Designing a nanobody against a putative sensory transduction regulator

The target is a putative bacterial sensory transduction regulator from Chthonomonas, possibly one domain of it: MAVTLGQLTDIFKEANAAVFTDNEKMLLYPFVHQNQQMLVYITLAEDGEYVRFIIPCYLNLNAARNREALLMKLMEQNRTLKLLKFGVDPEDGEITVSIELPVEDSPLTAGQVHRCMYTLTHVAMNERERLLSLIQTGIYPDSRNEEFQTIVSNLLSGDEETEEGHEAETEETDLLEEADGDTTSEE

The starting nanobody, numbered sequentially rather than by an antibody scheme: QVQLQESGGGLVQPGSSLRLSCAASGFTFSNFFMHWVRQAPGKGPEWVSIIMWNGRFTNYATSVKGRFSISRDNPSKTLYLQMNSLRPEDSAVYYCARVENEPYSPDGKYSYFDYRGQGTQVTVSS

This is the structural model for those sequences.
């Protein structure tokens, strides 16, 4: 069955989550961690057969001094992370993080929505600091990379950890460094 | 302490324009998404618009899209809402707002909005 805006809204209301809606096709979930803000933009496509969860303006490729290094890192993350993907708009360098979920003939469950939102907001937050370091300095932190992969693997693949992750944040800035999915499965 | 003070409302005829302002203090204004929310008598709050901290992302409720324009001036810590082609159904108290949400968790603790002023009344009478 196609998903409706009302069904999505009810799922968030039951979770007591503060979302905003245009009352037609779109929900917004803005969030803050350590004085940094991002936005999840949730849309319905194909008459409700498809749900998209997008963090727009996550980073910008044009801020990176080494565009190739950033793009390769983003592709590496797309290969290794479940569910989500980094995307790059070639016209303006906008980097997004997104999850796209087909609904088709199945009911959309609260569990599916919660997993998408949890994964998207926590992975995006955790990756941002490391990717900004790559943009700013050309170095993707090794120790944070190993710790990050462990945290993400536990969040995406296992039911053995708590729902909440541990995150680090940084401010978005325009830098000389280049900035660069999607869901990956690697076990 | 976070403070938000709305102004610029009034009584106008359909088709008129108004520009609302919101003066912010007590927080780093340029770090936050800002919102406009409105509430008509006997109705729940209705989200109107959002703007990103750097102004590069905006969005609107469908009922106002194409007629309203949100903007901000970070140096003066001021949020604006330009309202054109006003209709009687736009009559409401308008509030500017800030959000405190954490990264998503179904068991998380959420704050929804900080409404800090008394709002500004917009009345569009036919």
């Amino acid at each position: 069955m196609a998903v409706t805006l009302g069904q999505l809204t009810d799922i968030f209301k039951e979770a007591n989550a503060a979302v905003f809606t245009d009352n037609e096709k779109m929900l917004l979930y803005p969030f803050v961690h350590q004085n940094q803000q991002m936005l999840v933009y949730i849309t319905l496509a194909e008459d409700g057969e498809y749900v998209r969860f997008i963090i727009p303006c996550y980073l910008n490729l044009n801020a990176a001094r080494n565009r190739e290094a950033l793009l390769m890192k983003l592709m590496e993350q797309n290969r290794t992370l479940k569910l989500l993907k980094f995307g790059v708009d070639p016209e303006d360098g906008e980097i997004t993080v997104s999850i796209e979920l087909p609904v088709e003939d199945s009911p959309l469950t609260a569990g599916q929505v919660h997993r998408c939102m949890y994964t998207l907001t926590h992975v995006a937050m955790n990756e941002r600091e490391r990717l900004l370091s790559l943009i700013q300095t050309g170095i993707y932190p090794d120790s944070r990379n190993e710790e990050f992969q462990t945290i993400v693997s536990n969040l995406l693949s296992g039911d053995e950890e708590t729902e909440e992750g541990h995150e680090a944040e940084t401010e978005e800035t325009d830098l000389l460094e280049e900035a660069d999915g999607d869901t990956t499965s690697e076990e | 302490q976070v403070q938000l003070q709305e102004s610029g409302g009034g009584l106008v005829q359909p088709g008129s324009s108004l520009r609302l302002s919101c003066a912010a203090s007590g927080f780093t204004f340029s770090n936050f998404f800002m919102h406009w929310v409105r509430q008509a008598p006997g109705k729940g709050p209705e989200w109107v618009s959002i703007i990103m901290w750097n102004g590069r992302f905006t969005n609107y409720a469908t009922s106002v899209k194409g007629r309203f324009s949100i903007s901000r001036d970070n140096p003066s810590k001021t949020l604006y809402l330009q309202m054109n082609s006003l209709r009687p159904e736009d009559s409401a108290v308008y509030y500017c707002a800030r959000v405190e949400n954490e990264p998503y968790s179904p068991d998380g603790k959420y704050s929804y909005f900080d409404y800090r002023g008394q709002g500004t009344q917009v009345t569009v009478s036919s």

All structures and binding effects here are computed predictions, not measurements.

1. What is the predicted binding outcome of P106E with D107G in the starting design? Binding is essentially unchanged. In the binder's CDR3, Glu106 keeps proline's contact with target His114 and adds a hydrogen bond to it. Asp107 has no lasting partner, and its glycine replacement only grazes target Ala15. Binder Tyr110 loses target Tyr29, perhaps offsetting the new bond. The start remains the running best.

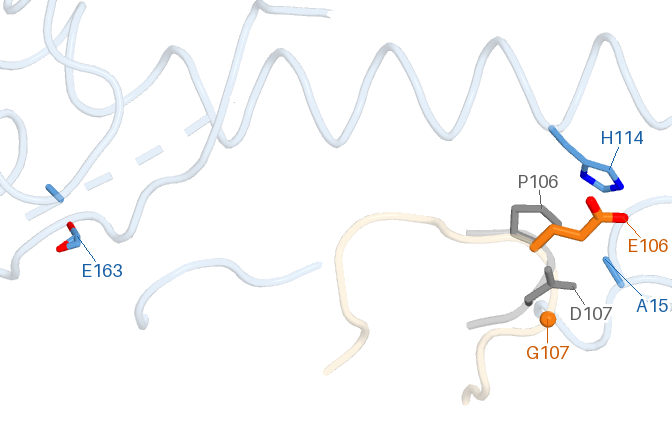
P106E and D107G near target Ala15, His114 and Glu163, with old side chains gray, new ones orange and target residues blue. In every panel, a dashed line is a polar contact in that particular model; a bond that most other predictions lack is treated as absent in the text.

2. How does the mutant with W53F and P103D compare with the running best in predicted affinity? It falls far short and cannot be placed reliably on the target. Originally, CDR2 Trp53 rests against target Gln37, and CDR3 Pro103 against target Phe31, His33, Thr121, His122 and Met125. A charge may suit that partly hydrophobic patch poorly, but either replacement could be responsible.

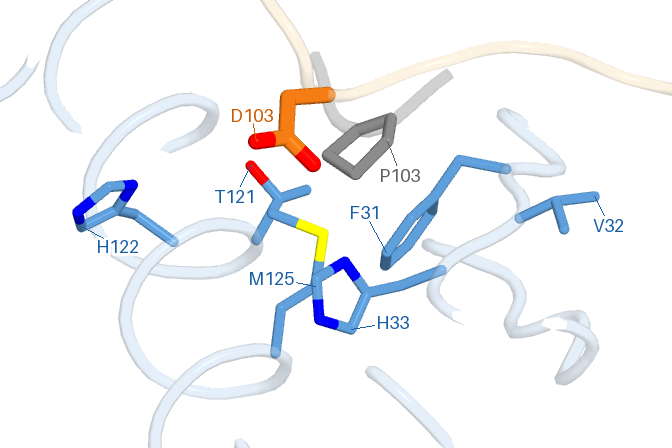
P103D with target Phe31, Val32, His33, Thr121, His122 and Met125.

3. Does F33D with V99K give the target a stronger predicted partner? No, a weaker one, with an uncertain binding position. In the running best, CDR1 Phe33 contacts target Gln37 and Leu39, while CDR3 Val99 lies against target Phe20 and Pro30. Both replacements put charge where a nonpolar side chain sits, and this mutant cannot separate their effects.

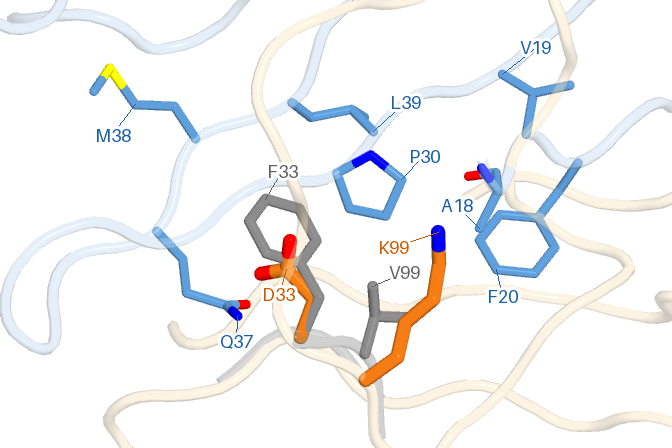
F33D and V99K laid onto the earlier design's pose, with target Ala18, Phe20, Pro30, Gln37 and Leu39.

4. Would F33D alone be a step backward? No, it is a large predicted step forward. Binder Asp33 still touches target Gln37, but gives up the backbone hydrogen bond to it and the contact with Leu39. Binder Asn31 gains a backbone bond to target Gln37, and binder Met52 reaches target Leu39 and Pro56, so the smaller residue may let neighbours settle closer. This implicates V99K in the previous loss. F33D is carried forward.

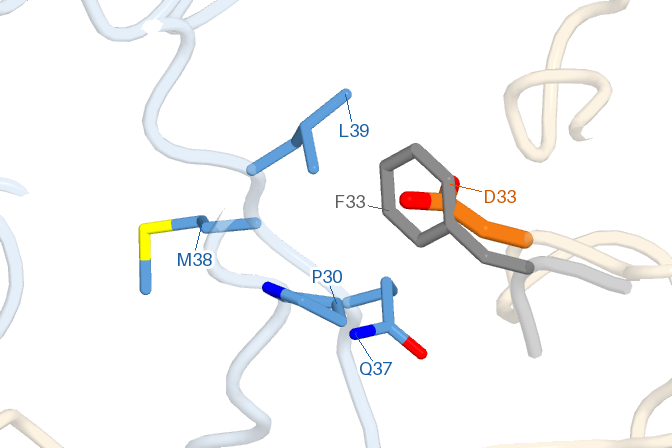
F33D with target Pro30, Gln37, Met38 and Leu39.

5. Is predicted binding lower or higher after F113K? Higher. This CDR3 position loses its contact with target Phe20, and the lysine finds no regular partner. The benefit may be indirect: binder Phe32 regains target Gln37, while binder Thr62 and Val99 form backbone hydrogen bonds to target Asp22 and Gln37, respectively. F113K joins F33D in the running best.

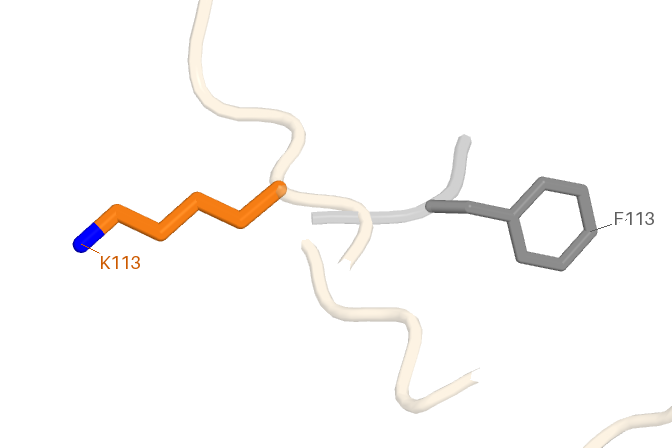
F113K, with the old binder laid onto the new pose and no target residue close enough to draw.

6. What do E100I and Y104W together do to modelled binding? They impair it. In CDR3, Ile100 touches target Val32 as glutamate does. Trp104 keeps tyrosine's place in the largely aromatic target pocket around Phe12, Tyr29, His114 and Tyr118, and adds Ala15 and His122. Elsewhere, binder Met52 loses target Leu39, and binder Thr62 its backbone pairing with target Asp22. Neither replacement can be blamed alone, and both are dropped.

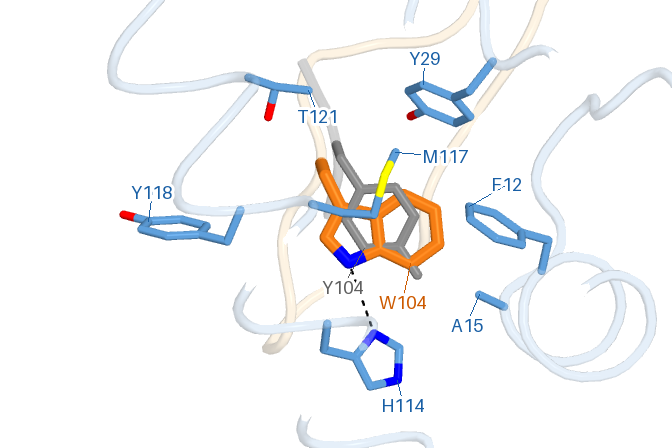
Y104W with target Phe12, Ala15, Tyr29, His114, Met117, Tyr118 and Thr121.

7. How does P106L compare with the running best in computed affinity? It matches it closely. The CDR3 leucine extends beyond target His114 to Arg115 and Tyr118, but the binder shifts and its Pro103 loses target Phe31 and His122. Gains and losses seem to cancel, and proline stays.

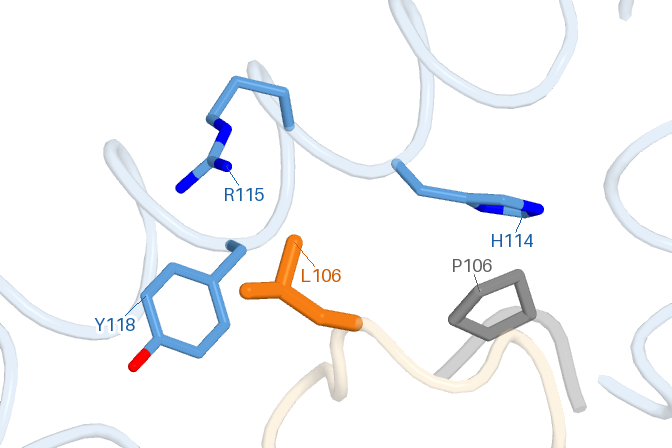
P106L with target His114, Arg115 and Tyr118, the old binder laid onto the new pose.

8. Are R56Y and E102Y expected to make a stronger partner? No, a weaker one. In CDR2, Tyr56 exchanges arginine's salt bridge with target Asp92 for hydrogen bonds to Asp92 and Glu94. CDR3 position 102 keeps its backbone bond to target Tyr29, while binder Met52 loses target Leu39. Removing a positive charge beside acidic residues is a plausible cause, though not an isolated one. The pair is set aside.

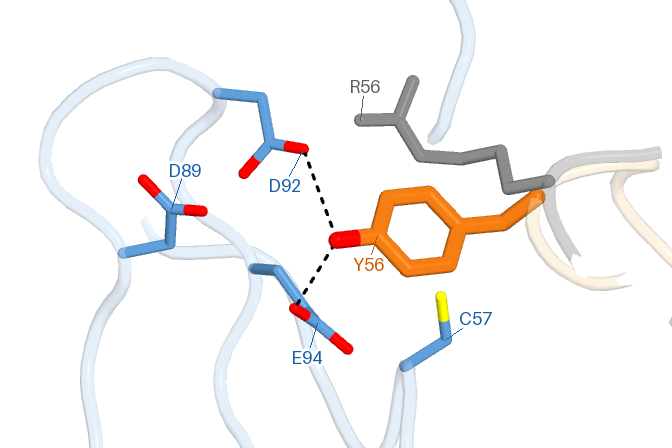
R56Y with target Cys57, Asp89, Asp92 and Glu94.

9. Would N101I set the binder back? No, the prediction is closer to standing still. CDR3 Asn101 hydrogen-bonds to the backbone of target Ala18 and Pro30, which an isoleucine side chain cannot do. In a shifted pose, Ile101 lies against target Tyr29 and Pro30 and retains the backbone pairing with Val32. Nonpolar contact may compensate for the lost bonds. Asparagine stays.

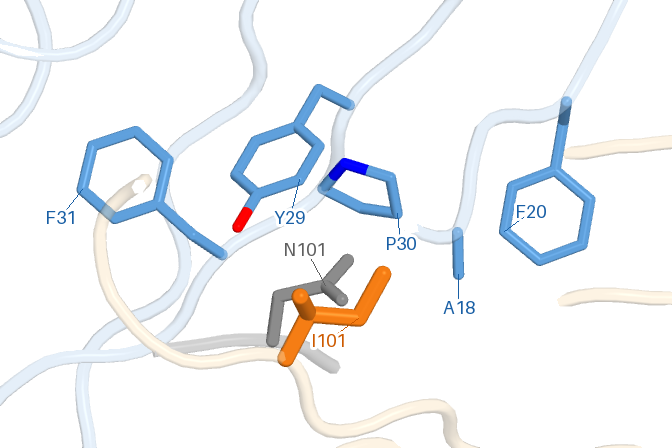
N101I with target Ala18, Phe20, Tyr29, Pro30 and Phe31.

10. Does computed binding fall or rise after V99I with E102Y? It rises. In CDR3, Ile99 still meets target Phe20, and Tyr102 still bonds through its backbone to target Tyr29. The pose moves, bringing binder Phe57 onto target Met26 and binder Glu100 into a hydrogen bond with target Gln37, which may explain the gain. Neither replacement earns the credit alone, and both enter the running best.

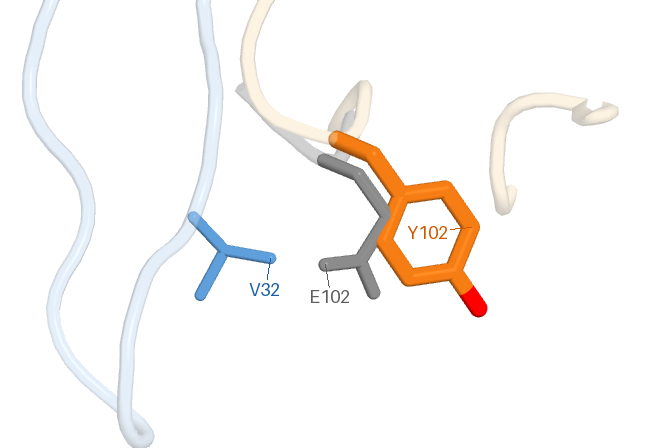
E102Y with target Val32.

11. What is the predicted effect of N31S? Impaired binding. CDR1 Asn31 hydrogen-bonds along target Asn35, Gln36 and Gln37, using both side chain and backbone. Serine only brushes this stretch, probably because it is too short to hold the same arrangement. Binder Met52 and Phe57 also lose target Leu39 and Met26, respectively. Asparagine is retained.

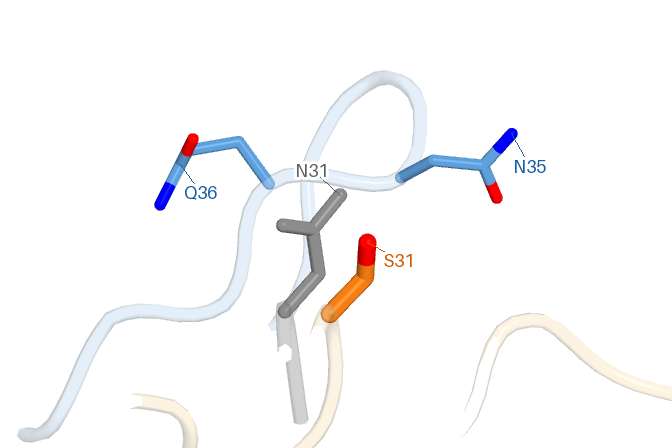
N31S with target Asn35 and Gln36.

12. How does T28Y measure up to the running best in predicted affinity? The two are about level. Although the pose shifts, threonine and tyrosine at this CDR1 position both merely skim target Asn35. The ring apparently finds nothing useful at the rim, and it is not adopted.

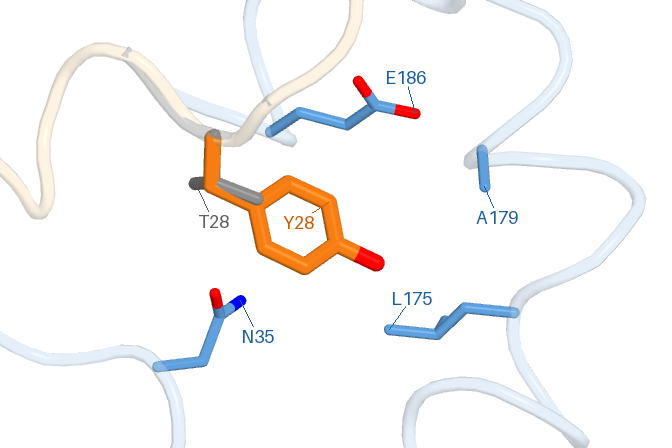
T28Y with target Asn35, Leu175, Ala179 and Glu186, the old binder laid onto the new pose.

13. Does G108N give the target a stronger modelled partner? No, an equivalent one. CDR3 Gly108 lies at the fringe of target Ala15 and Asn16, and asparagine adds only a glancing contact with target Glu14. The position seems too peripheral for the amide to matter, so glycine stays.

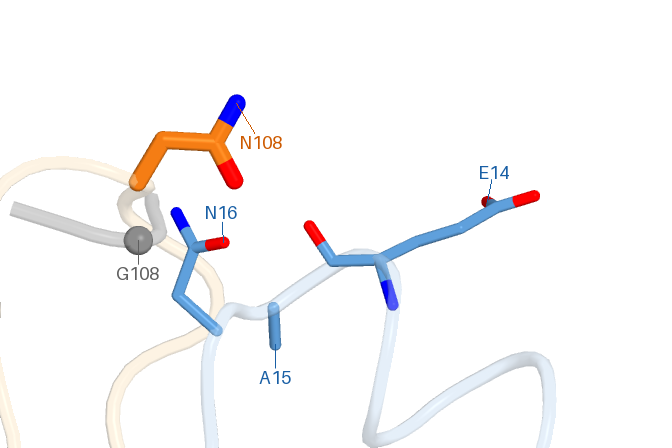
G108N with target Glu14, Ala15 and Asn16.

14. Would W53L be a step backward? Yes, predicted binding worsens sharply, and no dependable pose emerges. CDR2 Trp53 makes only light contact with target Gln36, Gln37 and Cys57, so its contacts do not explain the loss. Its large ring may support the loop's shape, which would also fit the earlier mutant containing W53F. Tryptophan is kept.

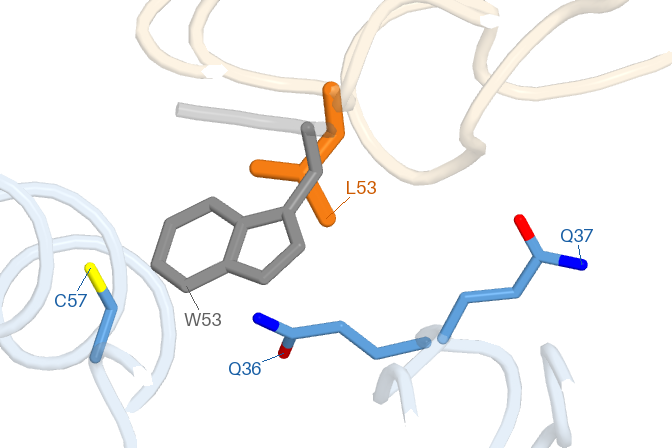
W53L with target Gln36, Gln37 and Cys57.

15. Is binding expected to be lower or higher after F32Y? Lower. The CDR1 ring still contacts target Val32, Asn35 and Gln37, and gains a hydrogen bond to Asn35. However, the binder moves, its Glu100 lets go of target Gln37, and its Asn31 no longer rests against target Gln36. Accommodating the hydroxyl seems to cost more than it returns, and phenylalanine stays.

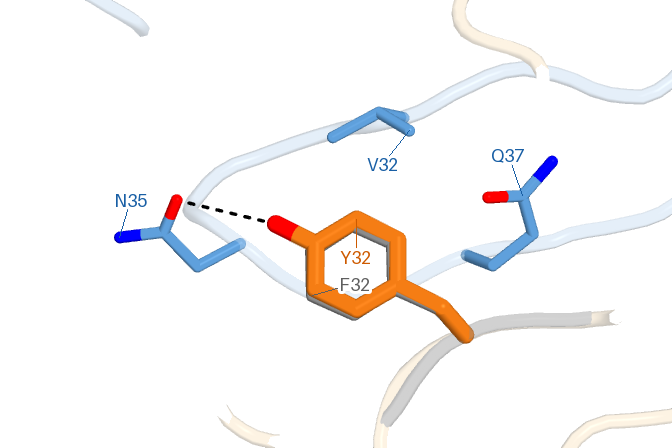
F32Y with target Val32, Asn35 and Gln37, the old binder laid onto the new pose.

16. What does Y110K do to predicted binding? It leaves it about the same. In the running best, CDR3 Tyr110 hardly reaches target Asn16, and lysine does likewise. With so little contact, trading a ring for a charge appears harmless, but it is not carried forward.

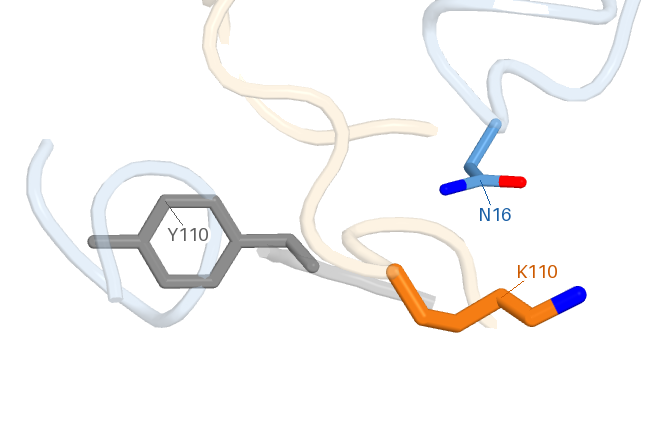
Y110K with target Asn16.

17. How does N54R compare with the running best in modelled affinity? It falls far short. CDR2 Asn54 grazes target Cys57, whereas arginine grazes target Asn60. Binder Glu100 loses its hydrogen bond to target Gln37, and binder Phe57 and Tyr112 lose target Met26 and Ala17. Other contacts form, however, so the size of the drop is not well explained. Asparagine remains.

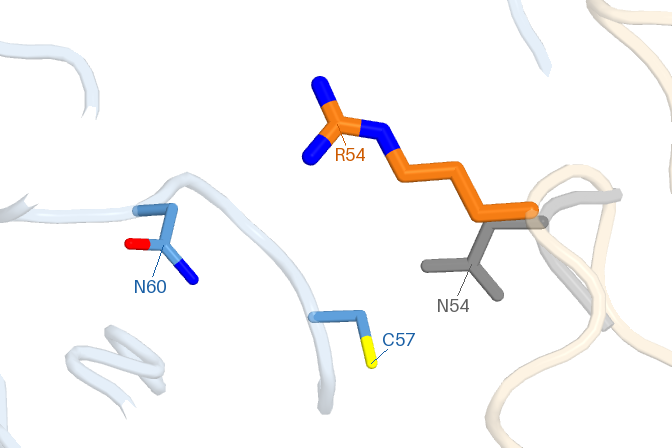
N54R with target Cys57 and Asn60.

The best design overall is mutant 10, which carries F33D, V99I, E102Y and F113K and is predicted to bind far better than the start: QVQLQESGGGLVQPGSSLRLSCAASGFTFSNFDMHWVRQAPGKGPEWVSIIMWNGRFTNYATSVKGRFSISRDNPSKTLYLQMNSLRPEDSAVYYCARIENYPYSPDGKYSYKDYRGQGTQVTVSS

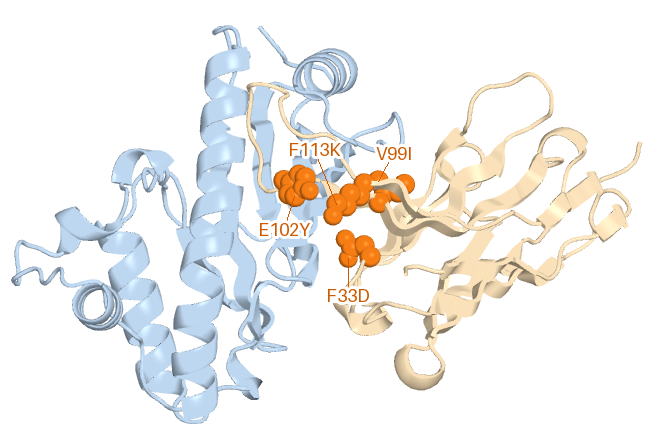
The final complex, with the target pale blue, the binder pale orange and side chains that differ from the start as orange spheres.

The predictions favor a binder that holds the target's Asn35 to Gln37 stretch, using the amide of binder Asn31, a plain phenyl ring at 32 and aspartate rather than phenylalanine at 33, joined by Glu100. In CDR3 they favor a branched nonpolar residue at 99 against target Phe20, best seen as Ile99 paired with Tyr102, and lysine over phenylalanine at 113. Binder Pro103 and Tyr104 cover the target's aromatic and methionine-bearing surface, and binder Arg56 supplies a positive charge to target Asp92. These three seem worth keeping, although each is tested only in a double mutant.

The predictions argue against lysine at binder position 99, a smaller residue in place of Trp53 and arginine at 54, even though the last two positions make little direct contact. The replacements tried at 28, 101, 106, 107, 108 and 110 are tolerated without gain. An added hydrogen bond or larger ring is no guarantee of better predicted binding, so each should be judged by how the whole interface responds.